Researcher: The target is a DUF861 domain-containing protein from Pigmentiphaga aceris, possibly just one domain of it, and the binder is a nanobody.

The target sequence is MPVTVLSQTSTVALPEDGPLLASLTDPASRTGTLHIPLEGAGDNRTGVWECTPGRFARQLKNAELMHIVAGSCTFTPEGGEPHAISAGDTLFFPAHTRGMWEIHQTLRKVFVVFADIPEQ

The starting nanobody is QVQLQESGGGLVQAGGSLRLSCAASGSIFRDTWPGWYRQAPGKQRELVAVILTKMAAYADSVKGRFTISRDNAKNTVYLQMDSLRPEDTAVYYCNAERFRGRQRFYWGQGTQVTVSS

Predicted starting complex, target first:
């Protein structure tokens, strides 16, 4: 299987998704996403994502590993303490993580979303 | 199938109050983050309020004036709107985002709120 290289993830152009419907701020946060197919990775998904400043609630169905390549945000899990997050940080979010995101400076991440494990 | 049905819209004078209701045809609100969105003519739909598991969050334009709540026994979500302004005039949509199992978004058909000056 070939090696896949995600080149220049801090600067690569991302397809625009538009304004985030769940944004609580005006102007709304806007997102962009570049999906990168990975041969040999099953149903796991990867890509580059970007989000402009704003505040929104987010529920993650699937576990996700994120490496922040630019920007900053605060994530506050429901019932928990805020986490300040900035470029250079790597984070793992378990499946069903829920909380409030506040993007302070346009945030860009490289991510892996882990597929659900089939039941036996 | 889950269906969401809004009610309680209407015409009201500025400074007045309305209470919107959203009834679901199943027990969906126990496993969702219910929310209210609105869309004024010529504008994009915007989130007004959402109930998280233990708290509510509000758009800056409505905080202090609107209160979202739910009654799981009645499978109903409410939006109490006080101190209404003409700029609150919009179609209001009930929404639910399912966060367990397959992620799904459910929308009502909307209810018109008109605030006269």

Where is the site?

Modeller: It covers target strands carrying Arg55, Ala57 to Leu60, His96 and Arg98 to Met100, plus loop residues Leu21 to Thr25, Lys61 and Glu78. Numbering is sequential along each chain, with no antibody scheme. Structures and outcomes alike are computed rather than measured, each effect reflecting how a prediction rates the interface.

Researcher: What does A57R do in the binder's CDR2?

Modeller: Predicted affinity decreases sharply. The alanine only grazes the target's Leu24 and Met100, and with arginine the binder cannot be placed reliably. A long, charged side chain probably fits poorly beside these hydrophobic residues. The starting design remains the baseline, the best so far, on which each variant is built.

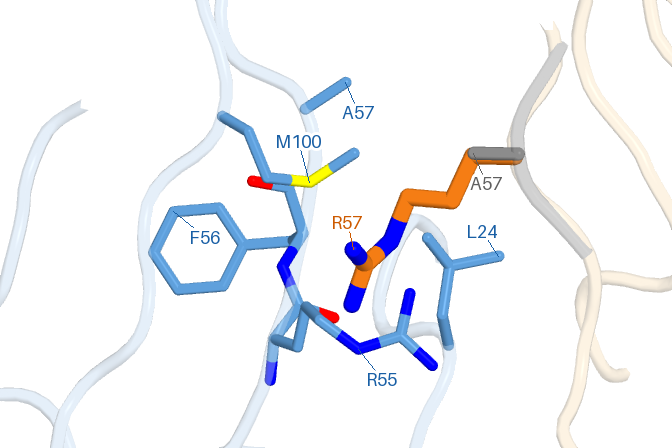
A57R laid onto the earlier pose near the target's Leu24, Arg55 and Met100, with the old side chain gray, the new one orange and target residues blue. Each close-up shows one of several predicted models, with close polar atoms joined by dashes; the text follows the consensus of the predictions, so the two can differ.

Researcher: And T53I, in the same loop?

Modeller: This variant comes out behind in the prediction. Thr53 hydrogen-bonds to the target's Glu78 through both backbone and side chain, whereas the isoleucine variant has no dependable pose. Isoleucine is similarly branched but lacks the hydroxyl, so the loss of that polar partner is a likely cause.

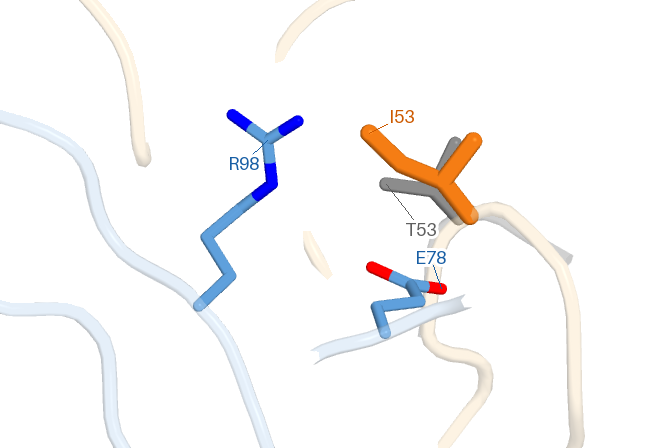
T53I beside the target's Glu78 and Arg98.

Researcher: What about T32A in CDR1?

Modeller: Predicted affinity increases, and T32A enters the baseline. Neither threonine nor alanine keeps a steady contact with the target, so the contacts don't explain the gain. An indirect effect on the loop's shape is possible.

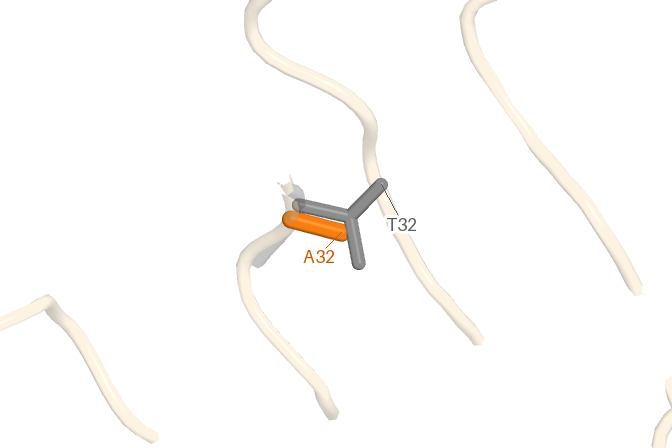
T32A, with no target residue close enough to draw.

Researcher: How does Y58S in CDR2 fare?

Modeller: Predicted affinity is essentially unchanged, so the baseline keeps tyrosine. Both residues hydrogen-bond to the target's Arg55 through their backbone, which needs no particular side chain. The aromatic ring appears to add little.

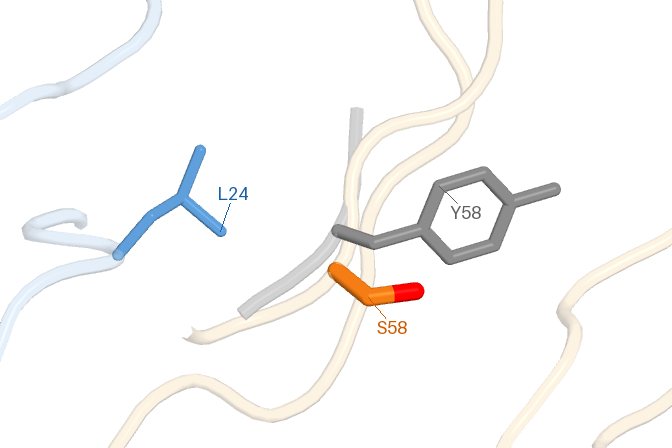
Y58S near the target's Leu24.

Researcher: What happens with L52I, also in CDR2?

Modeller: Predicted affinity is much lower. Leu52 rests against the target's Ala57 and Glu78, but isoleucine leaves the binding pose uncertain. The two are equal in size and both hydrophobic, which points to shape: isoleucine branches closer to the backbone and may not fit the same space.

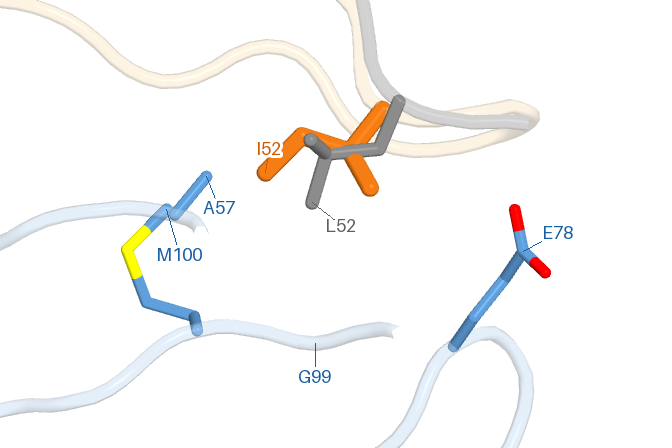
L52I among the target's Ala57, Glu78, Gly99 and Met100.

Researcher: And L52R at that position?

Modeller: It comes out far behind in the prediction. Leucine's snug contacts give way to an unreliable placement of the binder. Arginine could in principle pair with the target's Glu78, but its length and charge seem ill suited to the space beside the target's Ala57.

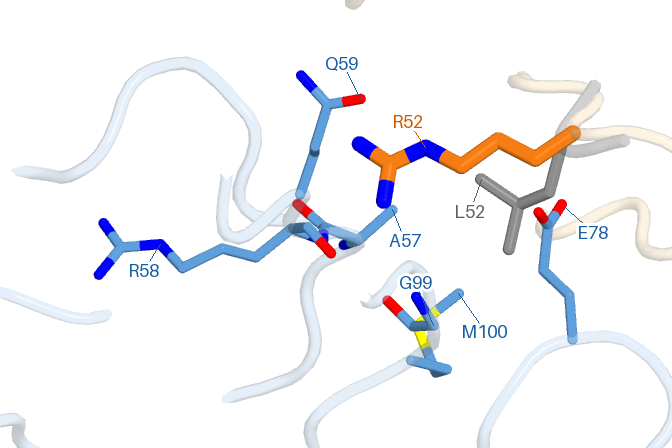
L52R laid onto the earlier pose, near the target's Ala57, Gln59 and Glu78.

Researcher: What about the opposite charge, L52E?

Modeller: Predicted affinity decreases steeply, again without a trustworthy pose. Glutamate would put a negative charge near the target's Glu78, where leucine offers a nonpolar surface. With either charge and even an isomer faring badly, the position seems to need leucine's shape as well as its hydrophobicity. Leu52 stays.

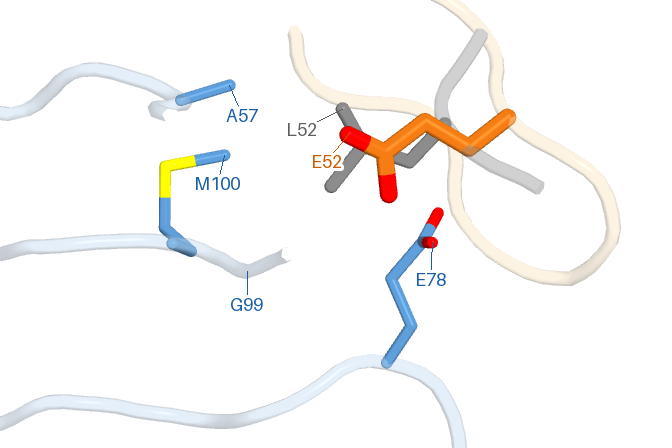
L52E laid onto the earlier pose, near the target's Ala57, Glu78 and Met100.

Researcher: Back at binder position 58, what does Y58R do?

Modeller: Predicted affinity is far lower. Tyrosine's backbone bonds to the target's Arg55, while the arginine variant has no well-defined pose. Since serine is tolerated, the missing ring is an unlikely cause. Repulsion from the added positive charge near Arg55 is more plausible.

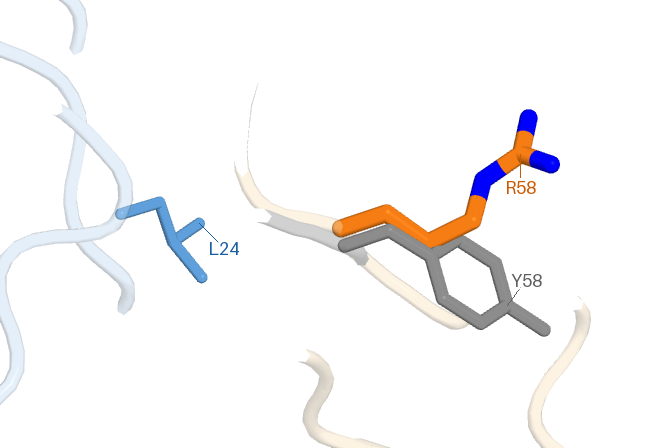
Y58R near the target's Leu24.

Researcher: How does F99I in CDR3 compare?

Modeller: It comes out ahead in the prediction and joins T32A in the baseline. Phenylalanine lies against the target's Gln59 and Arg98, with a backbone hydrogen bond to Gln59. Isoleucine keeps only the Arg98 contact, and the binder's Leu52 loses touch with the target's Glu78. A smaller hydrophobic side chain may sit more comfortably here, but these lost contacts don't account for the improvement.

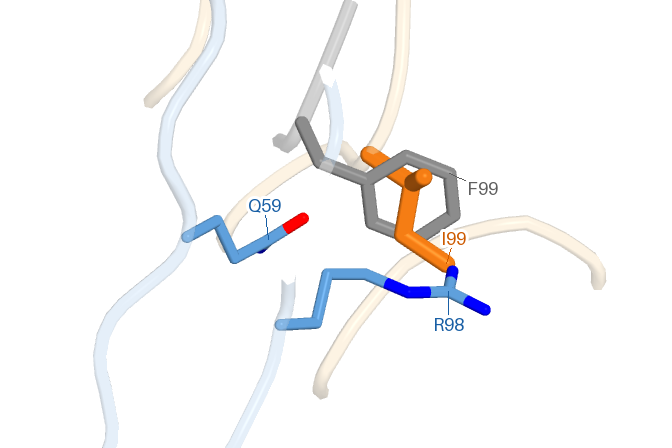
F99I beside the target's Gln59 and Arg98.

Researcher: What is the effect of Y58W?

Modeller: Predicted affinity decreases, so tyrosine stays. The backbone hydrogen bond to the target's Arg55 survives, leaving no lost contact to blame. Taken with serine and arginine, this suggests the position can accept a smaller side chain more easily than extra bulk or positive charge.

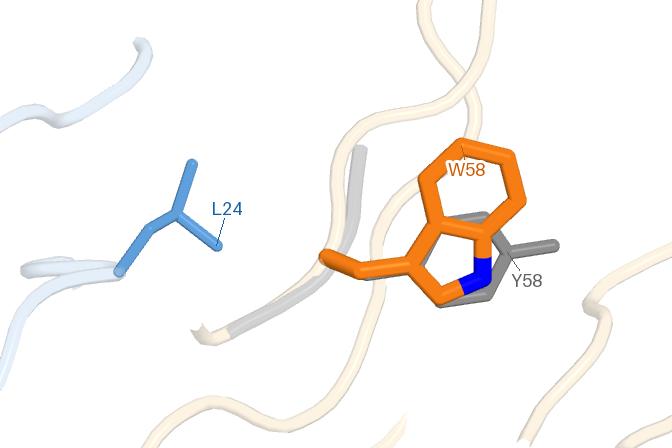
Y58W near the target's Leu24.

Researcher: And R98Q in the binder's CDR3?

Modeller: Predicted affinity holds about level, and the replacement is not kept. Arginine and glutamine both just brush the target's Gln59, though the binder's Asp60 gains a contact with the target's Thr25. The charge at this peripheral position seems to matter little.

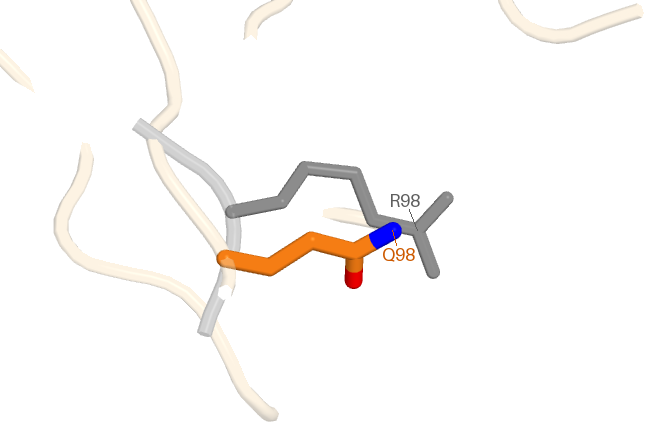
The binder's R98Q, with no target residue close enough to draw.

Researcher: What does W33N do in CDR1?

Modeller: It comes out roughly even in the prediction, and the baseline stands. Tryptophan spreads across the target's Ala57, Arg58, Gln59, Glu78 and Arg98 and hydrogen-bonds to Glu78, whereas asparagine only skims Gln59. The binder's Asp60 also loses a backbone bond with the target's Leu24, and its Ile99 leaves the target's Arg98.

In exchange, CDR2 engages the target's Glu78 more fully, through Leu52 packing and backbone hydrogen bonds from Lys54 and Met55. Gains and losses may cancel, which hints that the large ring obstructs CDR2.

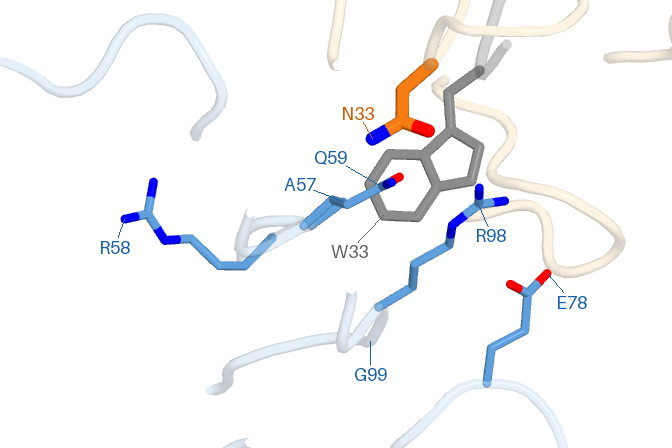
W33N near the target's Ala57, Arg58, Gln59, Glu78 and Arg98.

Researcher: And W33M?

Modeller: Predicted affinity increases greatly, and W33M is carried into the baseline. Methionine keeps tryptophan's packing against the target's Gln59 and Arg98 but gives up the rest, including the Glu78 hydrogen bond. The binder's Leu52 now reaches the target's Glu78 and Arg98, and the backbone of its Asp31 bonds to that arginine, although its Ile99 loses contact there.

A slim, flexible hydrophobic chain plausibly makes room for its neighbours, as asparagine may, while supplying packing that asparagine lacks.

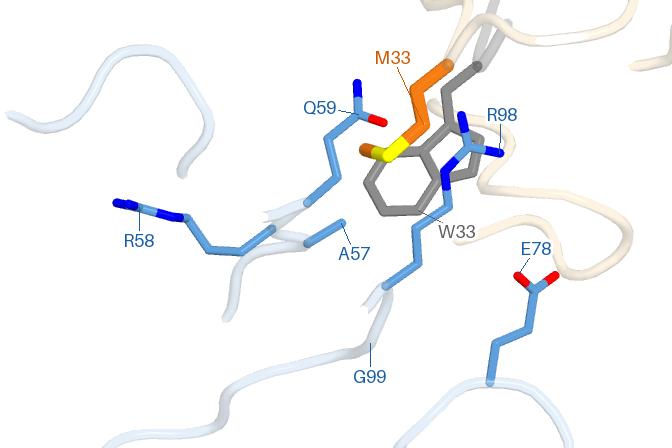
W33M near the target's Ala57, Gln59, Glu78 and Arg98.

Researcher: How about K54V in CDR2?

Modeller: There is no clear change in predicted affinity, so lysine remains. Valine preserves the backbone hydrogen bond to the target's Glu78, and the binder's Leu52 picks up a contact with the target's Met100. Despite the nearby acid, lysine's charge appears dispensable.

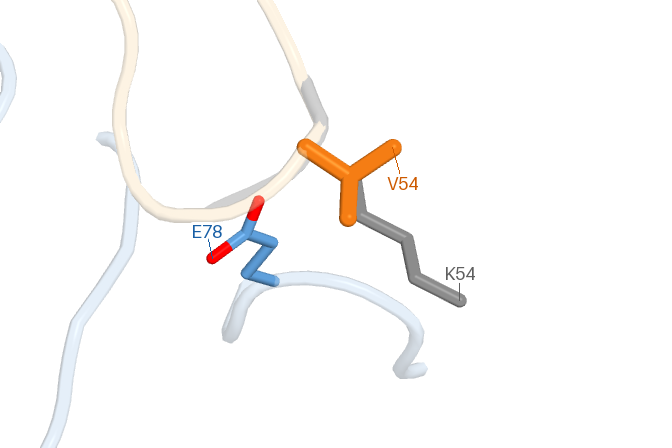
K54V beside the target's Glu78.

Researcher: What happens with R100G in CDR3?

Modeller: Predicted affinity is about the same, and the baseline keeps arginine. That side chain leans on the target's His96, while glycine makes no lasting contact. The His96 interaction therefore seems to be worth little.

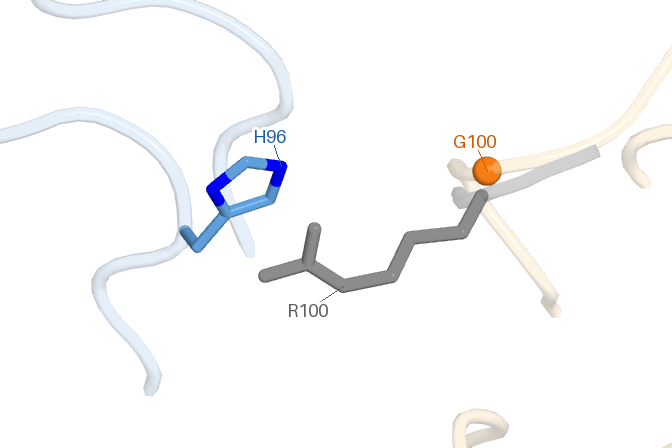
R100G near the target's His96.

Researcher: And I28S in CDR1?

Modeller: The variant comes out behind in the prediction and is not kept. Neither residue touches the target steadily, yet contacts shift elsewhere. The binder's Asp31 loses its backbone bond to the target's Arg98, and the binder's Glu97 and Ile99 lose a backbone bond and packing, respectively, with the target's Gln59. The binder's Arg98 gains backbone bonds to the target's Gln59 and Lys61, apparently too little to compensate. Ile28 may help hold the loops in position.

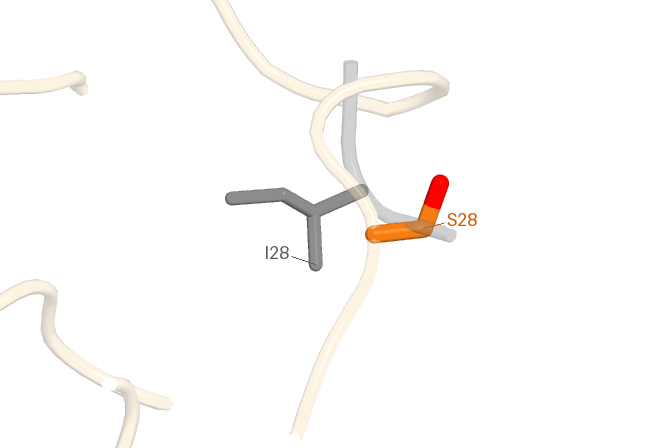
I28S, with no target residue close enough to draw.

Researcher: Which design is best overall?

Modeller: The one carrying T32A, W33M and F99I. Its predicted affinity is much higher than the starting design's, and its interface is modelled with confidence.

Its sequence is QVQLQESGGGLVQAGGSLRLSCAASGSIFRDAMPGWYRQAPGKQRELVAVILTKMAAYADSVKGRFTISRDNAKNTVYLQMDSLRPEDTAVYYCNAERIRGRQRFYWGQGTQVTVSS

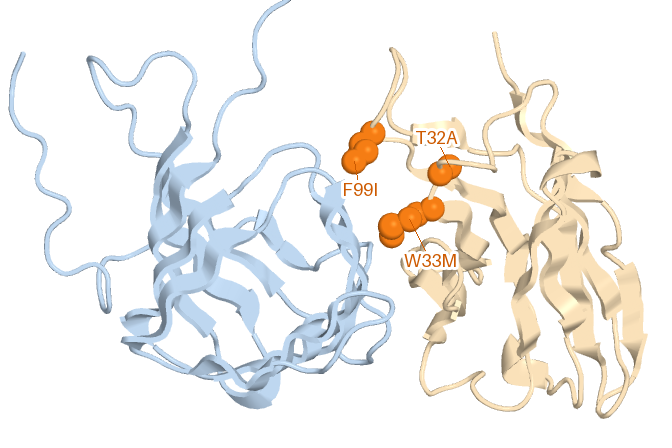
The final complex, with the target pale blue, the binder pale orange and the side chains that differ from the start as orange spheres.

Researcher: So what does this target want from a binder?

Modeller: The predictions favor a closely fitted CDR2. That means leucine at binder position 52, against the target's Ala57, Glu78, Arg98 and Gly99; threonine at 53, hydrogen-bonding to the target's Glu78 and Arg98; and a small residue at 57, beside the target's Met100. Binder positions 54 and 58 bond through their backbones and allow some side-chain variation.

Around the target's Gln59, the predictions favor medium-sized hydrophobic residues over aromatic rings: methionine at binder position 33 and isoleucine at 99. Away from direct contact, they prefer the binder's Ala32 and Ile28, while its arginines at 98 and 100 appear individually optional.

The framework contributes too, though no variant tests it. The binder's Tyr37 and Trp107 meet the target's Leu21, its Leu47 covers the target's Ala22 and Leu24, and its Asp60 forms a salt bridge with the target's Arg55.

On the binder, the predictions argue against charge or altered branching at 52, isoleucine at 53, arginine at 57 or 58, tryptophan at 58 and serine at 28. Overall, they favor side chains that fit and leave their neighbours room to reach the target.